Designing a minibinder against the Lj965 prophage protein

The site on the Lj965 prophage protein posed a mixed chemical problem: aromatic and aliphatic side chains lay beside lysines and arginines, so a partner had to cover greasy surface while accommodating charge. All structures and effects on binding here were computed, and none was measured.

The target sequence: MTTIIGFEEYFSKIERKNCMRLIPVKQATTLLKRICNDKSKYREIKLLTAKKGRSITVKNNGIELTLIENGYLHFSKNYSLKEISTCRHAVQAAFRKEFPRSNRAYLMTVLE

The starting binder, a helical protein of 78 residues: DEEEEEEEEKEVKKMVKKEYEKSPKAFKKAYKLFKKAKKGDKKAEKNFKKMMKSFSNSMITSLEMIIEDDELAKEFLQ

Predicted complex (target, then binder):
């Protein structure tokens, strides 16, 4: 059985140890909206502040979305992907909370 | 829900189009190299690595978003 390697996994294999890249916040928020869909090819998105002191991680297993905050708040919560609007609002609120003055964020993605 | 999804799809397309229009030939070449590299072409893999080093982080992210969406790939990279 052939394993399909996504863009991010392939790119990480090429670029050695540091897979995180600093991107504009607008791209970060767009990616967060994309992962909140049960048909998304994104399995995980992790964002860190420029100083890497705060982070959010969003995981998508096709049924549930797991939101993990590590910054001003420290928690993990699951959401049903049947409620896409709820997922998007939760993820966007978490991003606003942890990245209130950020213009850029470090990004790591995992694709299926 | 459907109206929100359509609006967000338009936002994604607008965002990646902005990046794509800065260097359309570079995006198309990167996609061709990526496809060959996935099939095991080691020369294409070497050239793809060089090209990704020349891409900005924003361009890399836009390329990823386009490649992972069949409709965007068809529209911009076909």

Our calculations indicated that the first trial, M15L with K53R and E71N, favored complex formation. The binder's Leu15 packed against the target's Lys26, Gln27 and Thr30, as methionine had. Position 53 lost a faint touch on the target's Glu15, and position 71 made no steady contact either way. The binder's Glu8 gained a hydrogen bond to the target's Arg34 backbone. No single mutation could take the credit, and all three were carried forward.

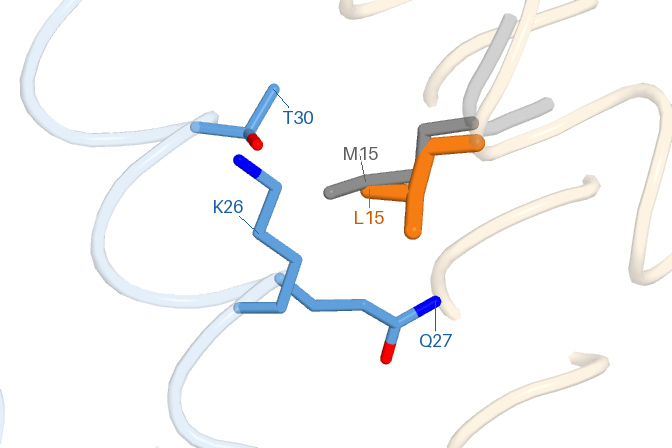
M15L beside the target's Lys26, Gln27 and Thr30, with the old side chain gray, the new one orange and target residues blue. Here and below, any dashes link polar atoms that lie close in one sampled model; the text goes by what most predictions agree on, which may be fewer bonds.

After E64L, the binder was predicted to bind far less readily. Its Glu64, in helix 4, had formed a salt bridge with the target's Arg21 and hydrogen bonds with Tyr42 and Thr109. Leucine can make neither kind of bond, which probably explains why no reliable bound structure emerged.

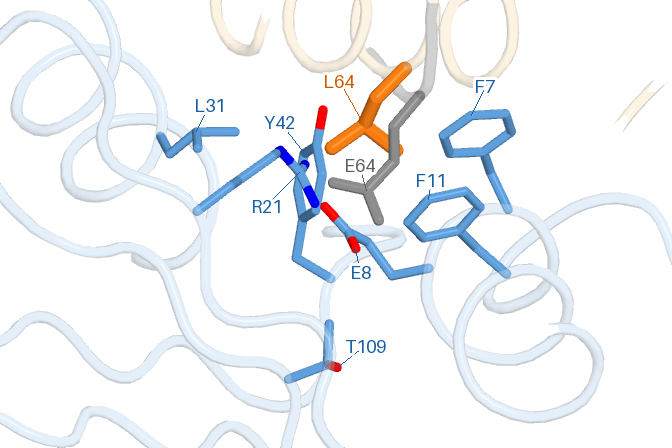
E64L with the target's Arg21, Tyr42 and Thr109.

Predicted affinity after D1N stood about level with that of the running best, which stayed in place. The binder's first residue merely went from brushing the target's Ile84 to brushing Ser85, so its charge seemed to matter little.

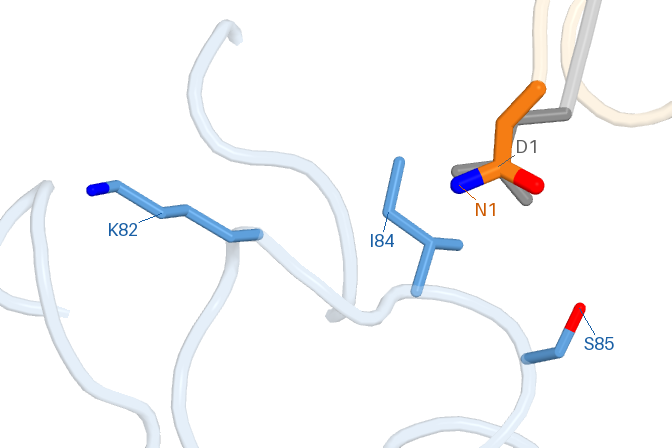
D1N near the target's Ile84 and Ser85.

With M65T, the modelled complex seemed more loosely bound. Met65, in the binder's helix 4, had rested on the target's Gln27 and Leu31, whereas threonine only grazed Leu31 and Arg34. The shorter side chain probably lacked the reach.

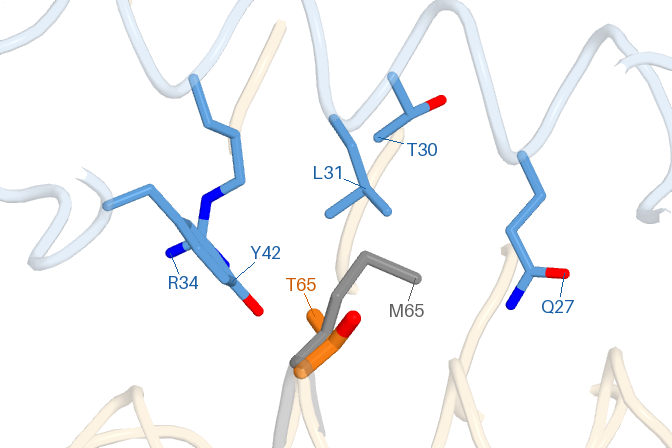
M65T with the target's Gln27, Leu31 and Arg34.

The verdict on E11R with E64V was much poorer predicted binding, with no dependable pose. The binder's Glu11 had paired with the target's Lys33, a charge that arginine would repel, and valine removed the polar bonds of Glu64. Either could have been responsible.

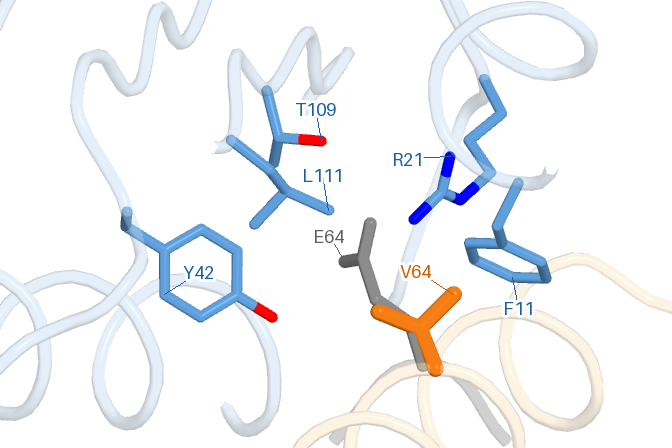
E64V, laid onto the earlier design's pose, with the target's Arg21, Tyr42 and Thr109.

The calculations indicated that F48H with N57V strongly disfavored complex formation. The binder's Phe48, in helix 3, had lain against the target's Phe7, Tyr10 and Ile14, while Asn57 had hydrogen-bonded to the target's Leu22 backbone. The variant found no convincing placement, perhaps because histidine was too polar for the first job and valine too nonpolar for the second.

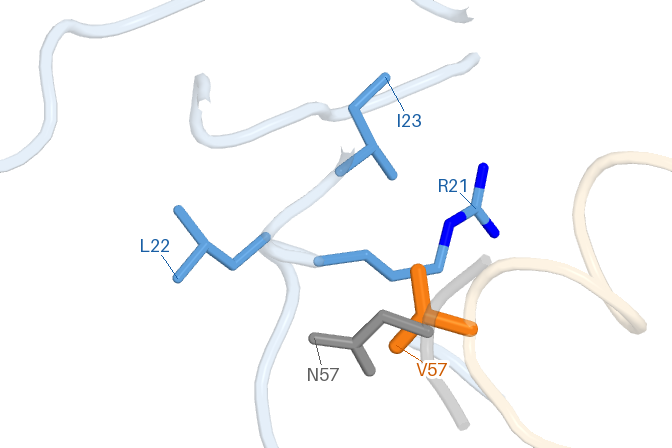
N57V beside the target's Arg21, Leu22 and Ile23.

Carrying E4L and E68R, the binder was expected to bind less readily. Leu4 skimmed the target's Ser85 and Arg88, as glutamate had. The binder's Glu68 had sat against the target's Lys41, near the like charge of the target's Glu8; arginine instead bonded to the Lys41 backbone and leaned on Tyr42. Those contacts did not explain the decline, though another positive charge among the target's basic residues may have been costly.

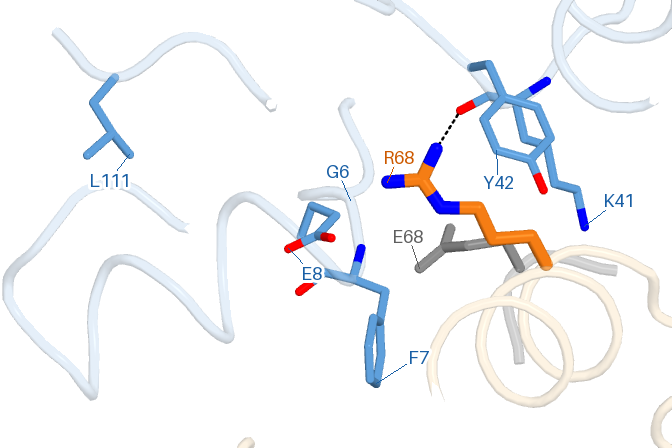
E68R with the target's Glu8, Lys41 and Tyr42.

Computed affinity after E4Y stood above that of the running best, and the mutation was kept. Tyrosine, in helix 1, traded faint contact with the target's Ser85 and Arg88 for no steady contact at all, so any benefit looked indirect. Elsewhere, the binder's Glu68 gained a salt bridge with the target's Arg34 and a hydrogen bond with Ser40, while the binder's Glu5 and Glu8 lost hydrogen bonds.

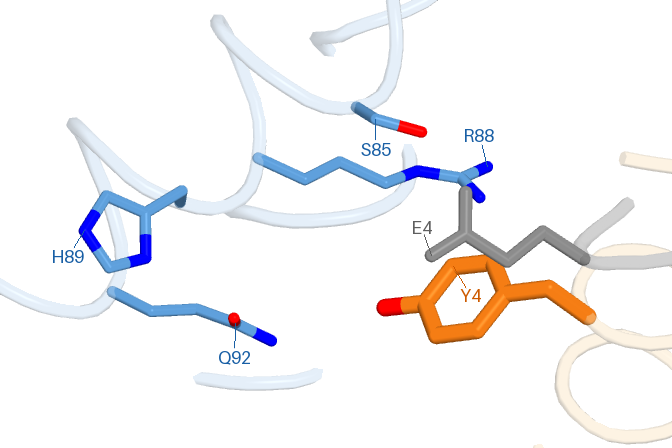
E4Y near the target's Ser85 and Arg88.

With E64I, the predicted complex seemed far more loosely bound and had no trustworthy pose. The binder's Glu64 had packed among the target's Phe7, Tyr42, Thr109 and Leu111, seemingly a good home for isoleucine. But, like leucine, it presumably left Arg21 and the two target hydroxyls without their partner.

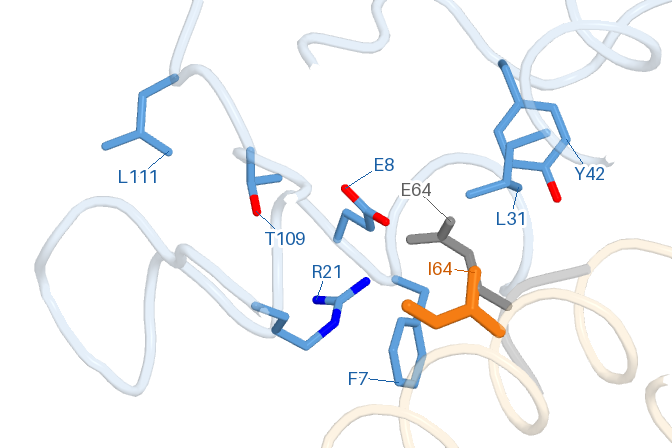
E64I with the target's Phe7, Arg21, Tyr42, Thr109 and Leu111.

For V12S with K49R, the result was improved predicted binding, and both were retained. The binder's Val12 had hardly reached the target's Thr30 and Arg34, but serine hydrogen-bonded to Arg34. The binder's Lys49 had grazed the target's Lys13 and Ile14, whereas arginine packed on Ile14 and bonded to its backbone. These firmer contacts plausibly outweighed some packing lost around the target's Tyr10 and Phe11.

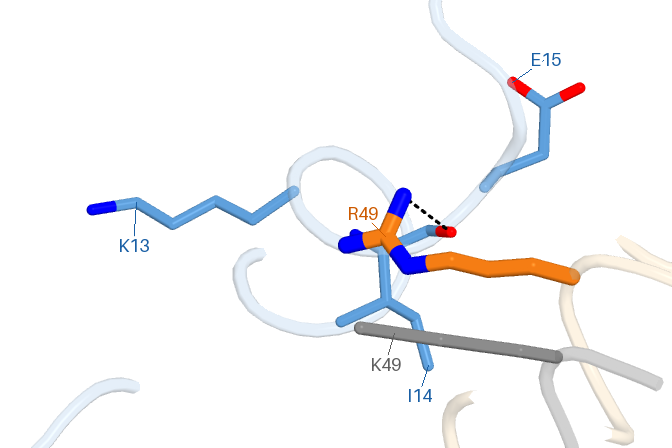
K49R beside the target's Lys13, Ile14 and Glu15.

Our calculations indicated that S62D with D69E heavily disfavored the complex, leaving its geometry uncertain. The binder's Ser62 had hydrogen-bonded to the target's Gln27, and Asp69, in a binder loop, had paired with the target's Arg34. Added charge at the first position or added length at the second may have spoiled the fit.

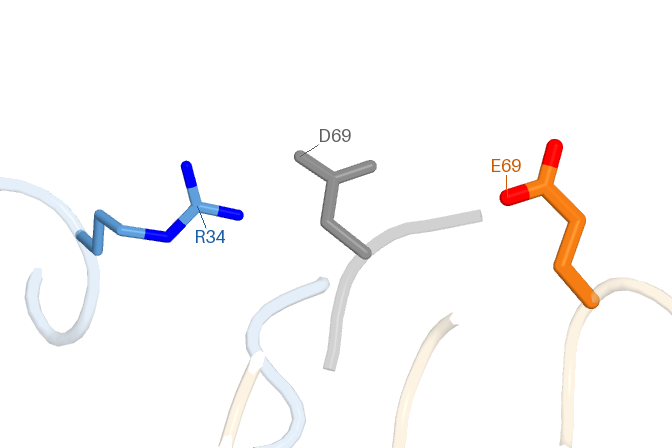
D69E, laid onto the earlier design's pose, with the target's Arg34.

Given Y31D and F48M, the binder was predicted to bind much less readily. Its Tyr31, in helix 2, had covered the target's Phe7, but aspartate made no lasting contact. Position 48 shifted from the target's Phe11 and Ile14 to Tyr10, and the binder's Phe34 also lost Phe11 and Ile14. Removing two rings apparently loosened the hydrophobic packing.

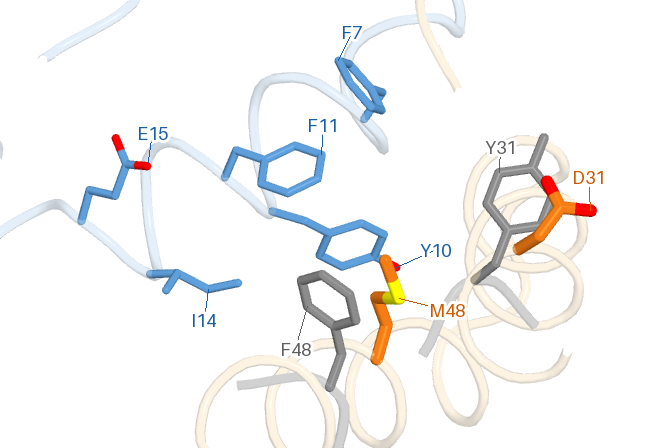
F48M and Y31D with the target's Phe7, Tyr10, Phe11 and Ile14.

Modelled affinity after E8R with D69M fell far below that of the running best, and no pose was credible. The binder's Glu8 and Asp69 had both formed salt bridges with the target's Arg34. The mutations removed both and probably brought a positive charge close to the target's Lys33 and Arg88.

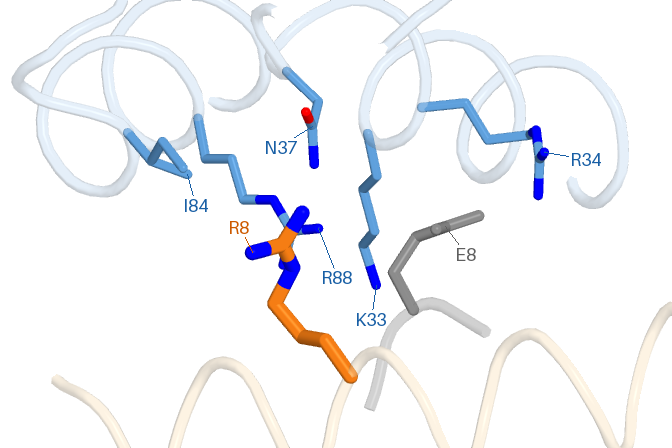
E8R, laid onto the earlier design's pose, with the target's Lys33, Arg34 and Arg88.

With D1K, S58T and E64V, the computed complex seemed much looser, without a settled arrangement. The binder's Asp1 had touched the target's Ile84, and its Ser58 backbone had bonded to the target's Gln27. Losing Glu64 was the likeliest cause, given the earlier trials, although it was not isolated here.

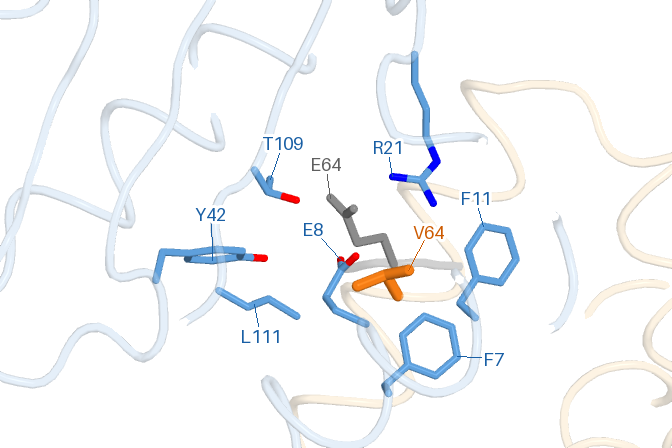
E64V with the target's Phe11, Arg21, Tyr42 and Thr109.

The outcome of E8D with A37L was improved predicted binding, and both were adopted. The binder's shorter Asp8 gave up packing on the target's Lys33, Arg34 and Arg88, and moved its salt bridge from Arg34 to Arg88. Leu37, in helix 2, still packed on the target's Tyr10, though without alanine's backbone hydrogen bond. The binder's Phe48 and Met52 regained the target's Tyr10 and Phe11, respectively, which may have helped.

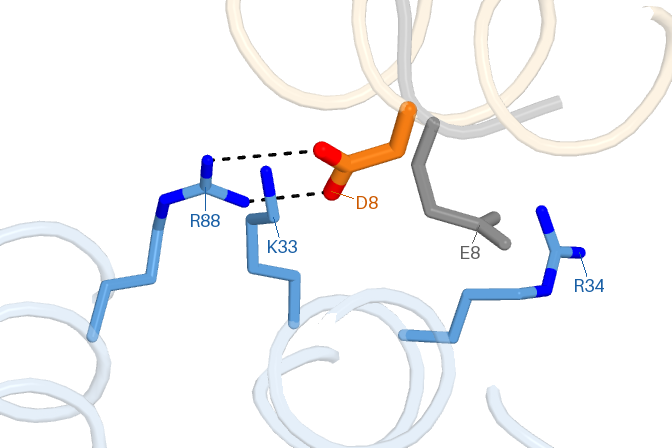
E8D with the target's Lys33, Arg34 and Arg88.

The calculations indicated that E9L with K17S was roughly neutral toward complex formation, so neither was kept. The binder's Glu9 had formed a salt bridge with the target's Arg34, which leucine only brushed, and position 17 had no steady contact before or after. That bridge seemed dispensable, perhaps because Arg34 had other partners.

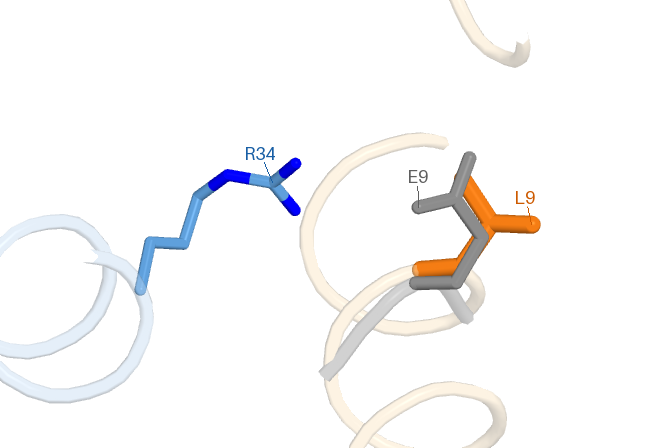
E9L beside the target's Arg34.

The best design overall combined E4Y, E8D, V12S, M15L, A37L, K49R, K53R and E71N, and was predicted to bind far better than the start, with a confidently modelled interface.

Its sequence: DEEYEEEDEKESKKLVKKEYEKSPKAFKKAYKLFKKLKKGDKKAEKNFRKMMRSFSNSMITSLEMIIEDDNLAKEFLQ

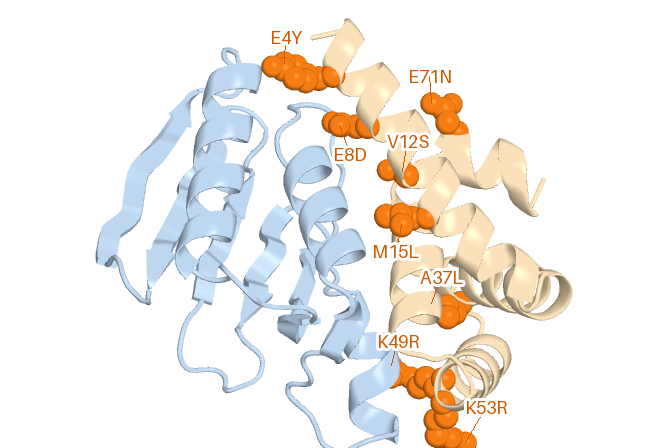
The whole final complex, with the target pale blue, the binder pale orange and side chains that differ from the start as orange spheres.

What did this target want? Most clearly, the predictions favored glutamate at binder position 64, bonded to the target's Arg21, Tyr42 and Thr109. Along the same helix, they favored a long nonpolar Met65 against the target's Leu31, and retained polar Asn57, Thr61 and Ser62 facing the target's Leu22 backbone, Arg21 and Gln27.

The target's Phe7, Tyr10, Phe11 and Ile14 were covered in the favored model by the binder's Phe34, Leu37, Phe48, Met52, Ile60, Leu63 and Ile67, with Arg49 bonding to nearby target backbone. Acids at binder positions 8, 11, 68 and 69, together with Ser12, met the target's basic residues, though most of these preferences rested on combined mutations.

The predictions argued against aliphatic residues at binder position 64 and threonine at 65 and, less certainly, against removing the rings at 31 and 48 or turning those acids into arginines.